# Nanobody variants against a bacterial chalcone isomerase domain-containing protein

The site on this bacterial chalcone isomerase domain-containing protein is a largely helical surface where hydrophobic side chains lie among acidic and basic ones. A binder has to cover the nonpolar parts without stripping water from charges it cannot pair.

Target sequence: MHLSKLLLAGFVAFSFSAAAPAATVELHGVKIEDSVTVGGAKLQLNGVGTRYKGPFKVYVGDLYTTKKVASLDELIAVPGPKRLSMTMLREIEAGPFGKLLTRGVEDNVPKTEMSKLVPGLIRMGDIFTANKVLNPGEVITLDWIPGTGMVVTAKGKVQGEPFKEPEFFKAMMSIWFGPVPADFKLKDALLGIK

Starting nanobody (VHH): EVQLLESGGGLVQPGGSLRLSCAASGFFFNAPVLSWVRQAPGKGPEWVSGILVPINFPYYADSVKGRFTISRDNSKNTLYLQMNSLRAEDTAVYYCAKATKASGDSLYFDYRGQGTLVTVSS

Backbone model:
């Protein structure tokens, strides 16, 4: 049998695609998935970083988007859902934390637009006050879902009704991604700028 | 019993000024927003100005922006409204109020005093 077997040479070696390794990031003992599903859409990890207060690690932040973004304007413009997630690394009183978020909005939003945000900022403050204390490992998410609005989850539970105004979502995101961010290193890390 | 006492109203010419005060006891000043609400004769209540208490941020209705200034003295449990460049359409009974809840894009204000009458007439 000689011969006609030559045609099987080489061709049978079907190239396997090298499987991309699972891009699970771990930061301070928090596992961060490279993708999540939000509002029926698959999101990619945009960036992950640590919020510090002095020498203390406060939370791990992670941002998920449908496409990579490098600025607040790009984050708002990219189609589809978005998730900002915060995993606590230490015990934090939720009321004071909520107050810092409200100041973060004031620091990044023109005064002429602040009055429109007041009802949403009160609701956000009430969410934090009702949760009292945030313990290590507890998670807060801010999910923008087109057609629904911004959904807040804390301790695995949805917190009230969605915040429907896109302007309120942008104002909330400005705390991390605006010109006066909560933490400049965290901003760069979440935007994949390192 | 919670007591609210608005004062400082009166009769004033157009372009004049008045300063309103609201003295209140206890829990009234623990609200997330403290405000002034006014009611003109034959009309419904109109929100005028408020302070977002946690960050002490004053904000105003468009009709009074630039003319009115809201402030408070927490040590005296007193809310103020400085009203300048008064106009006839500012004629109303003025009440101090607090937010009772936030729902969606709306706030509901609770006011219980007798108010103070401001009359702007030439």

Numbering runs sequentially along each chain and follows no antibody scheme. Every structure and outcome here reflects how a computational model sees the interface, and none comes from an experiment.

At the start, the nanobody's P32 and V33 in CDR1 rest on target I122. In CDR2, L52, F57 and Y59 cover target M114, S115 and V118, with I55 against a neighbouring helix. CDR3 reaches target P119, I122 and R123. Each variant is made from the baseline, the best design so far, and compared with it.

## The loops around target I122 and R103

The CDR3 replacements A102I and G104L are predicted to weaken binding. In the baseline, binder A102 lies against target R123, and G104 only grazes target P119, R123 and E161. Branched side chains may crowd this edge, but the variant cannot be placed reliably, so its contacts are unknown.

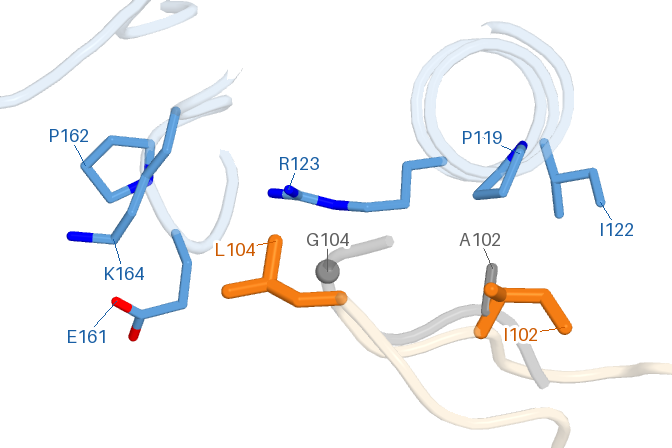
A102I and G104L near target P119, R123 and E161, with old side chains in gray, new ones in orange and target residues in blue. In every panel, a dashed line is a polar contact in that particular model; a bond that most other predictions lack is treated as absent in the text.

P32W in CDR1, paired with Y59V in CDR2, scores below the baseline. Binder P32 originally meets target I122, while Y59 covers target S115 and V118. One position gains a large ring and the other loses one. Either could spoil the fit, and the modelled complex is too uncertain to tell which.

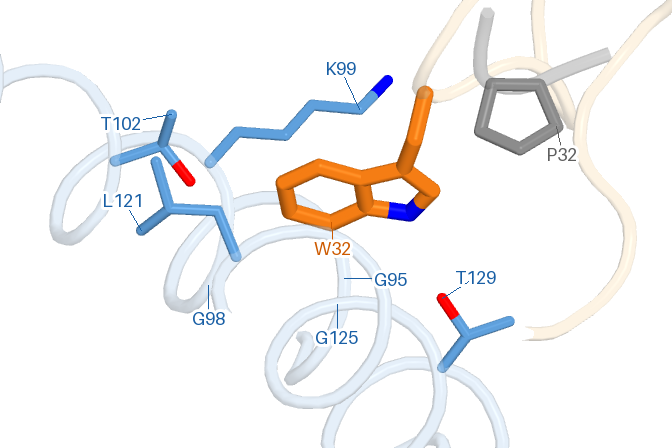
P32W with target K99, T102, L121 and G125.

Combining I55D in CDR2 with G104W is expected to reduce affinity sharply. Binder I55 normally nestles against target T102, R103 and E106. Aspartate offers less nonpolar surface and would bring a negative charge toward E106, while tryptophan adds bulk where glycine hardly meets the target. Both explanations are inferences, since no dependable binding geometry emerges.

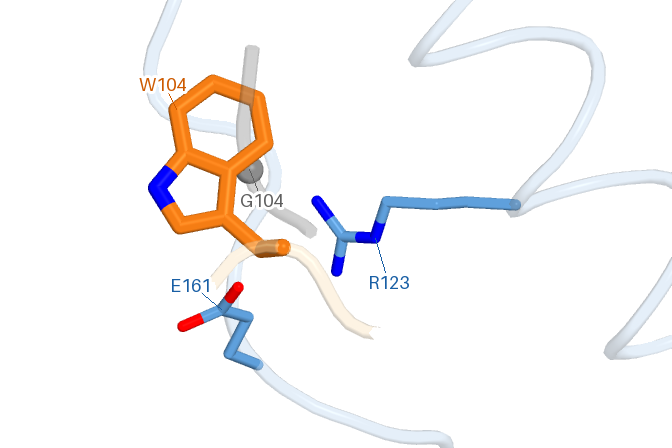
G104W laid onto the baseline's pose, beside target R123 and E161.

I55F with D105S in CDR3 is strongly disfavored by the calculation. Serine removes a binder charge that sits close to the similarly charged target E165, which ought to be harmless. Suspicion therefore falls on phenylalanine, whose ring may not fit where isoleucine meets the target helix, although the variant's placement is unresolved.

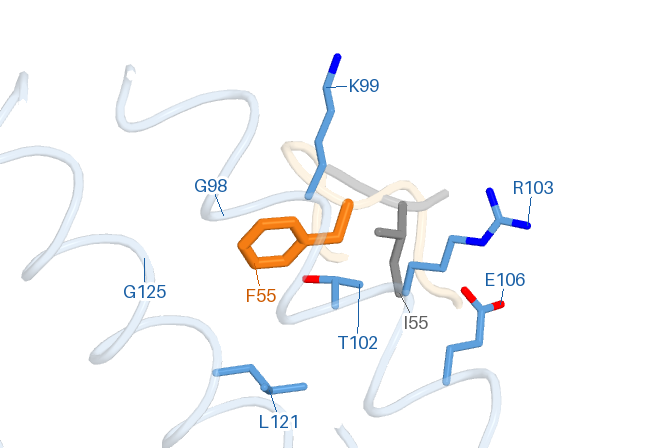
I55F among target K99, T102, R103 and E106.

A102S and S106G, both in CDR3, are predicted to be damaging. Binder A102 gains a hydroxyl where it leans on target R123. S106, which just brushes target P119, becomes a glycine that could loosen the loop. With no trustworthy model of the complex, contacts do not explain the decline.

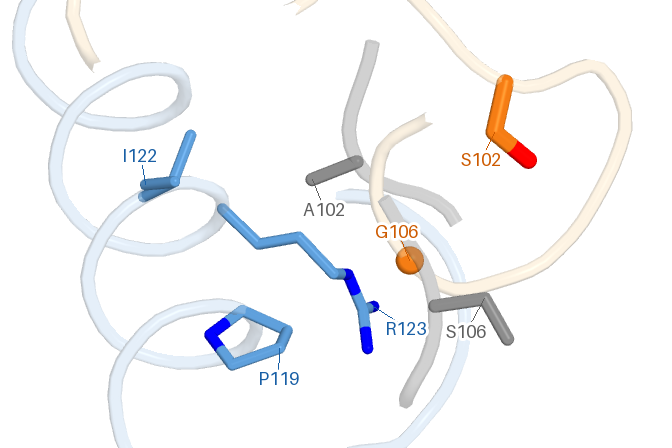
A102S and S106G superimposed on the baseline's pose, with target P119, I122 and R123.

A variant carrying V33Y in CDR1 and S106G scores far below the baseline. Binder V33 sits against target I122, where tyrosine may be too large. S106G appears in the previous variant too, so the steeper fall hints at tyrosine, but neither replacement is isolated and the new arrangement is uncertain.

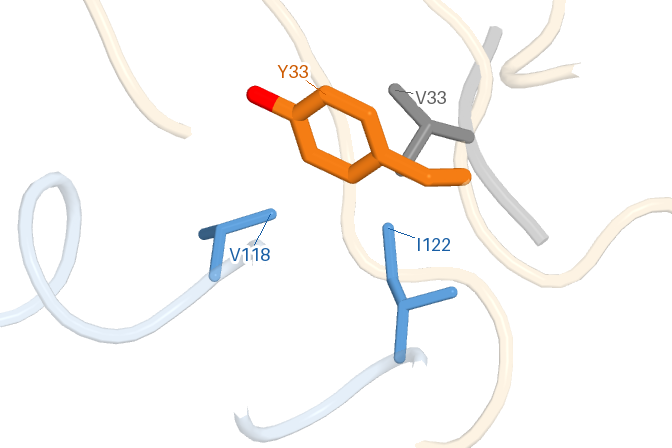
V33Y beside target V118 and I122.

## CDR3, target P119 and the E165 loop

G104S together with D105S is expected to enhance affinity. Where glycine made only glancing contact, binder S104 forms a backbone-to-backbone hydrogen bond with target G120, lies against F163 and hydrogen-bonds to E165. Binder S105 rests on target E165 without the aspartate's like charge. Elsewhere, binder I55 gains a backbone hydrogen bond to target R103.

Relief of repulsion and the new polar contacts are both plausible contributors. D105S also occurs in the disfavored I55F variant, so it is no guarantee of a gain. Both serines pass into the new baseline.

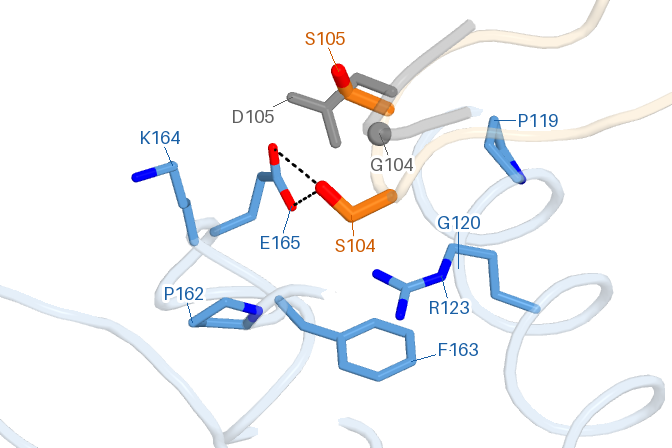
G104S and D105S with target G120, R123, F163 and E165.

Further along CDR3, S106W and L107D are predicted to weaken binding greatly. Binder L107 covers target P119 and I122, a nonpolar surface that would give a buried carboxylate little in return for its lost water. Tryptophan may also be awkward at binder position 106, which only skims P119. The calculation settles on no convincing complex.

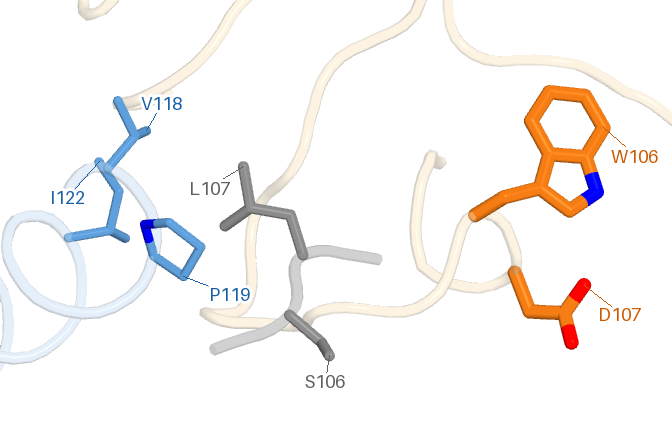
S106W and L107D laid onto the baseline's pose, near target V118, P119 and I122.

## CDR2 on the R103 helix, and the flanking loops

The calculation strongly disfavors V33I with I55Q. Binder V33 grows by a carbon next to target I122, and a flexible amide replaces the isoleucine lying along target T102, R103 and E106. These target residues are polar at their tips but have carbon-rich stems, which may be what isoleucine exploits. The variant's own contacts cannot be assigned.

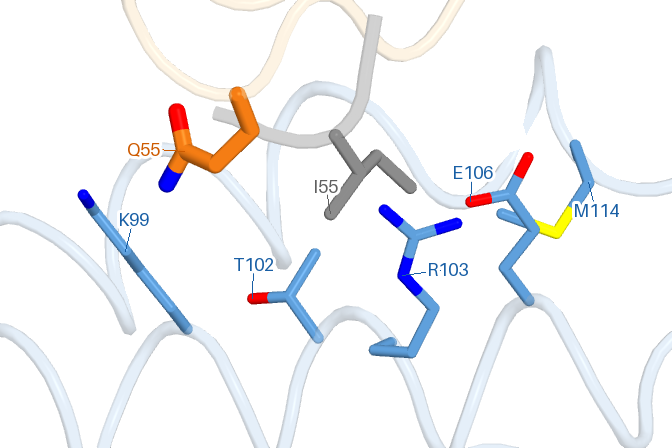
I55Q with target T102, R103, E106 and M114.

Pairing I55Q with S103M in CDR3 also scores far below the baseline. Binder S103 has only marginal contact with target P119, G120 and R123, and there is no reliable picture of where methionine goes. Glutamine at 55 is common to both variants and is the simplest suspect, though it is never tested alone.

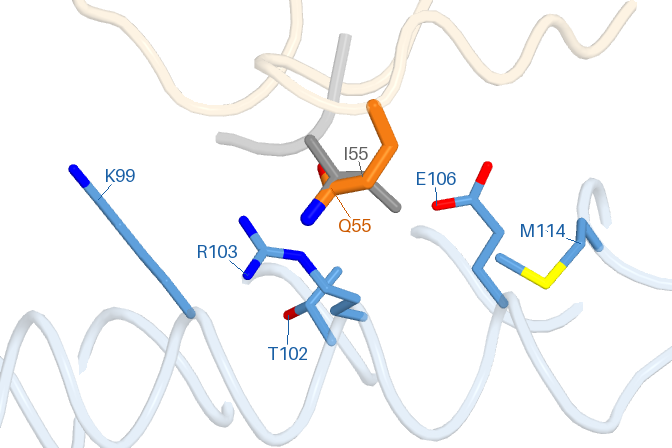
I55Q beside target K99, T102, R103 and E106.

F57L in CDR2 with S104G is expected to reduce affinity substantially. In this baseline, binder F57 spans target E106, K111 and M114. Leucine keeps E106 and M114 but no longer reaches K111. Glycine at 104 gives up the serine's contacts with target G120, F163 and E165 and merely grazes R123. Both loops lose contacts, so the cost cannot be assigned to one.

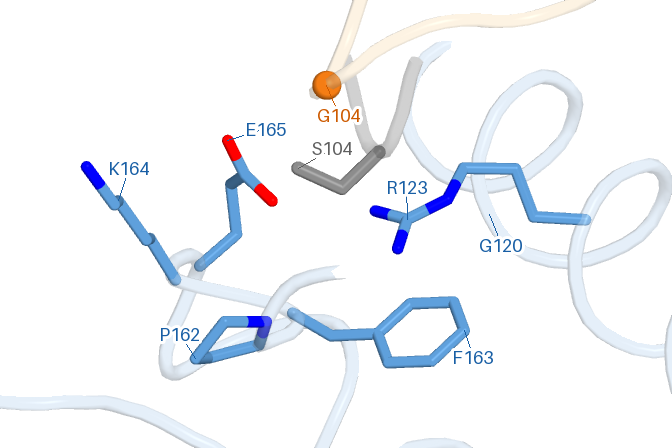
S104G near target G120, R123, F163 and E165.

I55E and S104W are predicted to be severely damaging. Glutamate would put an acid where binder I55 meets target E106. Tryptophan lacks the serine's hydroxyl and needs far more room between target G120 and F163. These remain chemical arguments, because the binding mode is poorly defined.

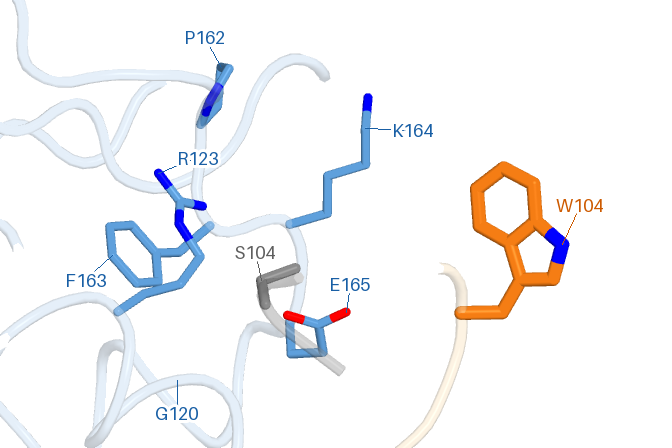
S104W superimposed on the baseline's pose, with target G120, F163 and E165.

With P32H and I55F, binding is predicted to weaken markedly. Histidine alters the binder's CDR1 contact with target I122, and phenylalanine again replaces the isoleucine on target T102, R103 and E106. No credible placement results. The repeated decline with I55F suggests that this position needs a particular shape as well as hydrophobicity.

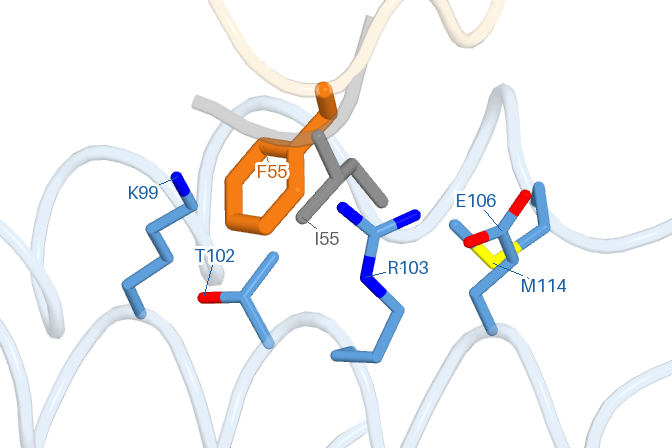
I55F laid onto the baseline's pose, against target T102, R103 and E106.

## The rim around target K99

P54D in CDR2, combined with S103K, is heavily disfavored by the calculation. Binder P54 scarcely reaches target K99, so aspartate might seem to offer a salt bridge, but the prediction is too uncertain to support one. Lysine at binder position 103 would meanwhile approach target R123, a possible source of repulsion.

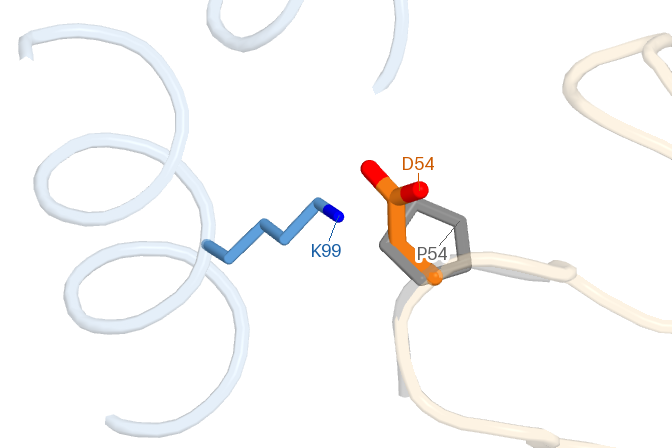
P54D beside target K99.

P32K in CDR1, combined with P54I, is predicted to strengthen binding greatly. Binder K32 keeps the proline's contact with target I122 and adds a salt bridge to target D126. Lysine suits such a boundary because it has a nonpolar stem and a charged tip. Binder I54 settles against target K99 and T102, where proline had little contact.

Some contacts disappear: binder V33 leaves target I122, and S104 loses its backbone bond to target G120 and its contact with F163. The gains apparently outweigh these losses, though the share of each replacement is unknown. Both join the baseline.

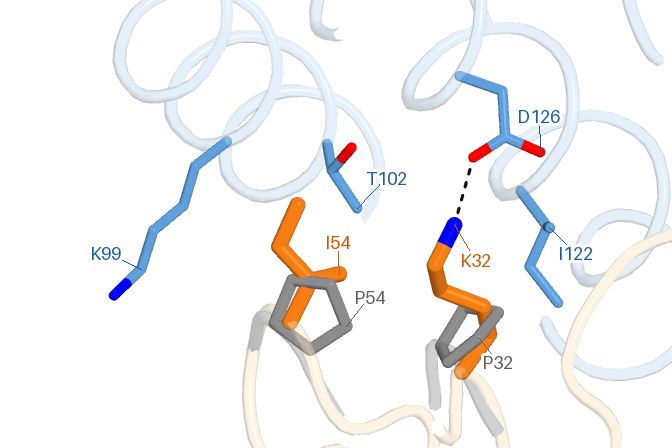
P32K and P54I with target K99, T102, I122 and D126.

## The edges at target M114 and E165

F57N with S104Q scores far below the baseline. Binder N57 touches and hydrogen-bonds to target E106, but lacks the ring's contacts with K111 and M114. Q104 rests on target K164 and hydrogen-bonds to the backbone of P162 and K164, whereas serine only brushed P119 and R123.

The surrounding contacts shift too. Binder L52 leaves target I122, Y59 trades target S115 and V118 for M114, and L107 picks up V118. The added hydrogen bonds seem unable to compensate for the disturbed packing.

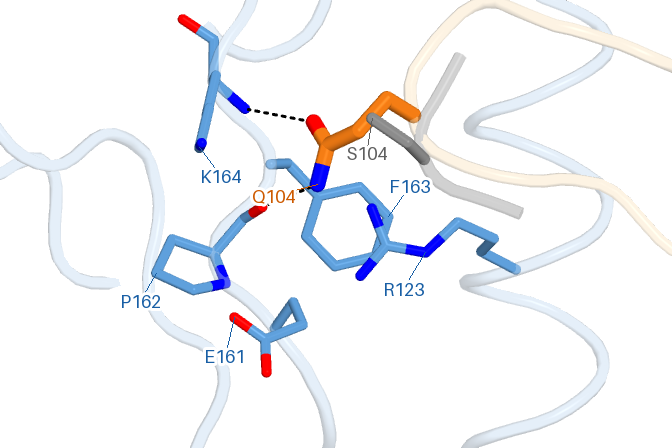
S104Q near target R123, P162, F163 and K164.

S104G with S105V is predicted to be advantageous. Binder position 104 only skims target P119 and R123 as either serine or glycine, so this time there is little to lose. At 105, a serine that hardly reached target P119 gives way to a valine lying against target E165. That uncharged contact plausibly accounts for the gain, although valine is not tested alone. Both replacements are kept.

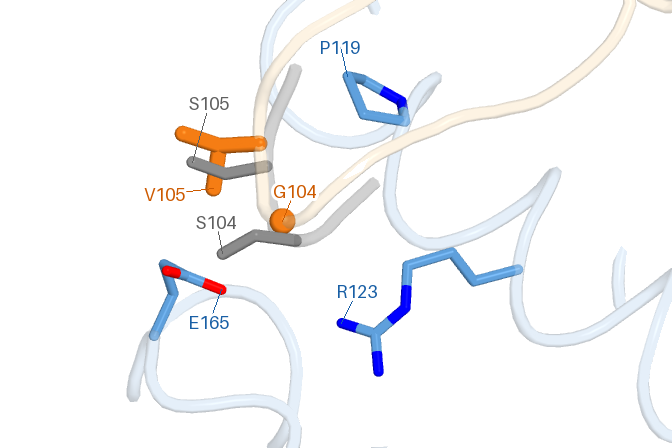
S104G and S105V with target P119, R123 and E165.

## The whole interface

The best design overall carries P32K, P54I and D105V, with position 104 back at glycine. It scores far above the start, and its interface is modelled with confidence.

Final sequence: EVQLLESGGGLVQPGGSLRLSCAASGFFFNAKVLSWVRQAPGKGPEWVSGILVIINFPYYADSVKGRFTISRDNSKNTLYLQMNSLRAEDTAVYYCAKATKASGVSLYFDYRGQGTLVTVSS

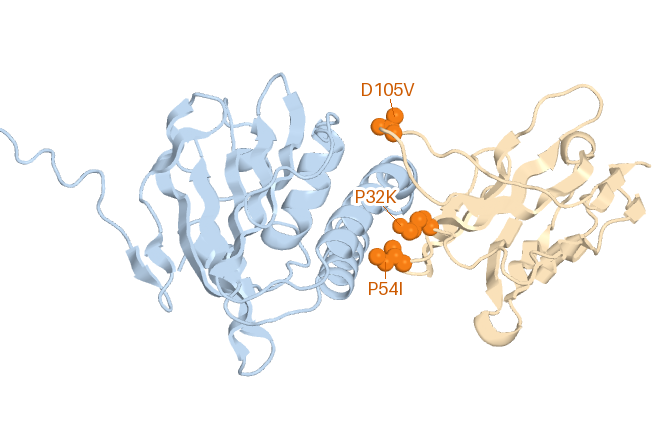
The final complex, with the target in pale blue, the binder in pale orange and side chains that differ from the start as orange spheres.

The predictions favor a hydrophobic centre, with binder L52, A102 and L107 covering target V118, P119 and I122. Aromatic rings extend it, F57 over target E106, K111 and M114, and Y59 over S115 and V118. Branched aliphatic side chains suit the neighbouring helix, with binder I54 on target K99 and I55 on T102, R103 and E106. At the rim, the favored pattern is a lysine at binder position 32 reaching target D126, a compact neutral residue at 105 beside target E165, and glycine or serine at 104.

Because all replacements come in pairs, what to avoid is inferred. Every variant with an acid, amide or aromatic ring at binder position 55 is strongly disfavored. The predictions also argue against shrinking the rings at 57 and 59, enlarging residues 33 or 102 through 104, and placing an acid at 105 or 107.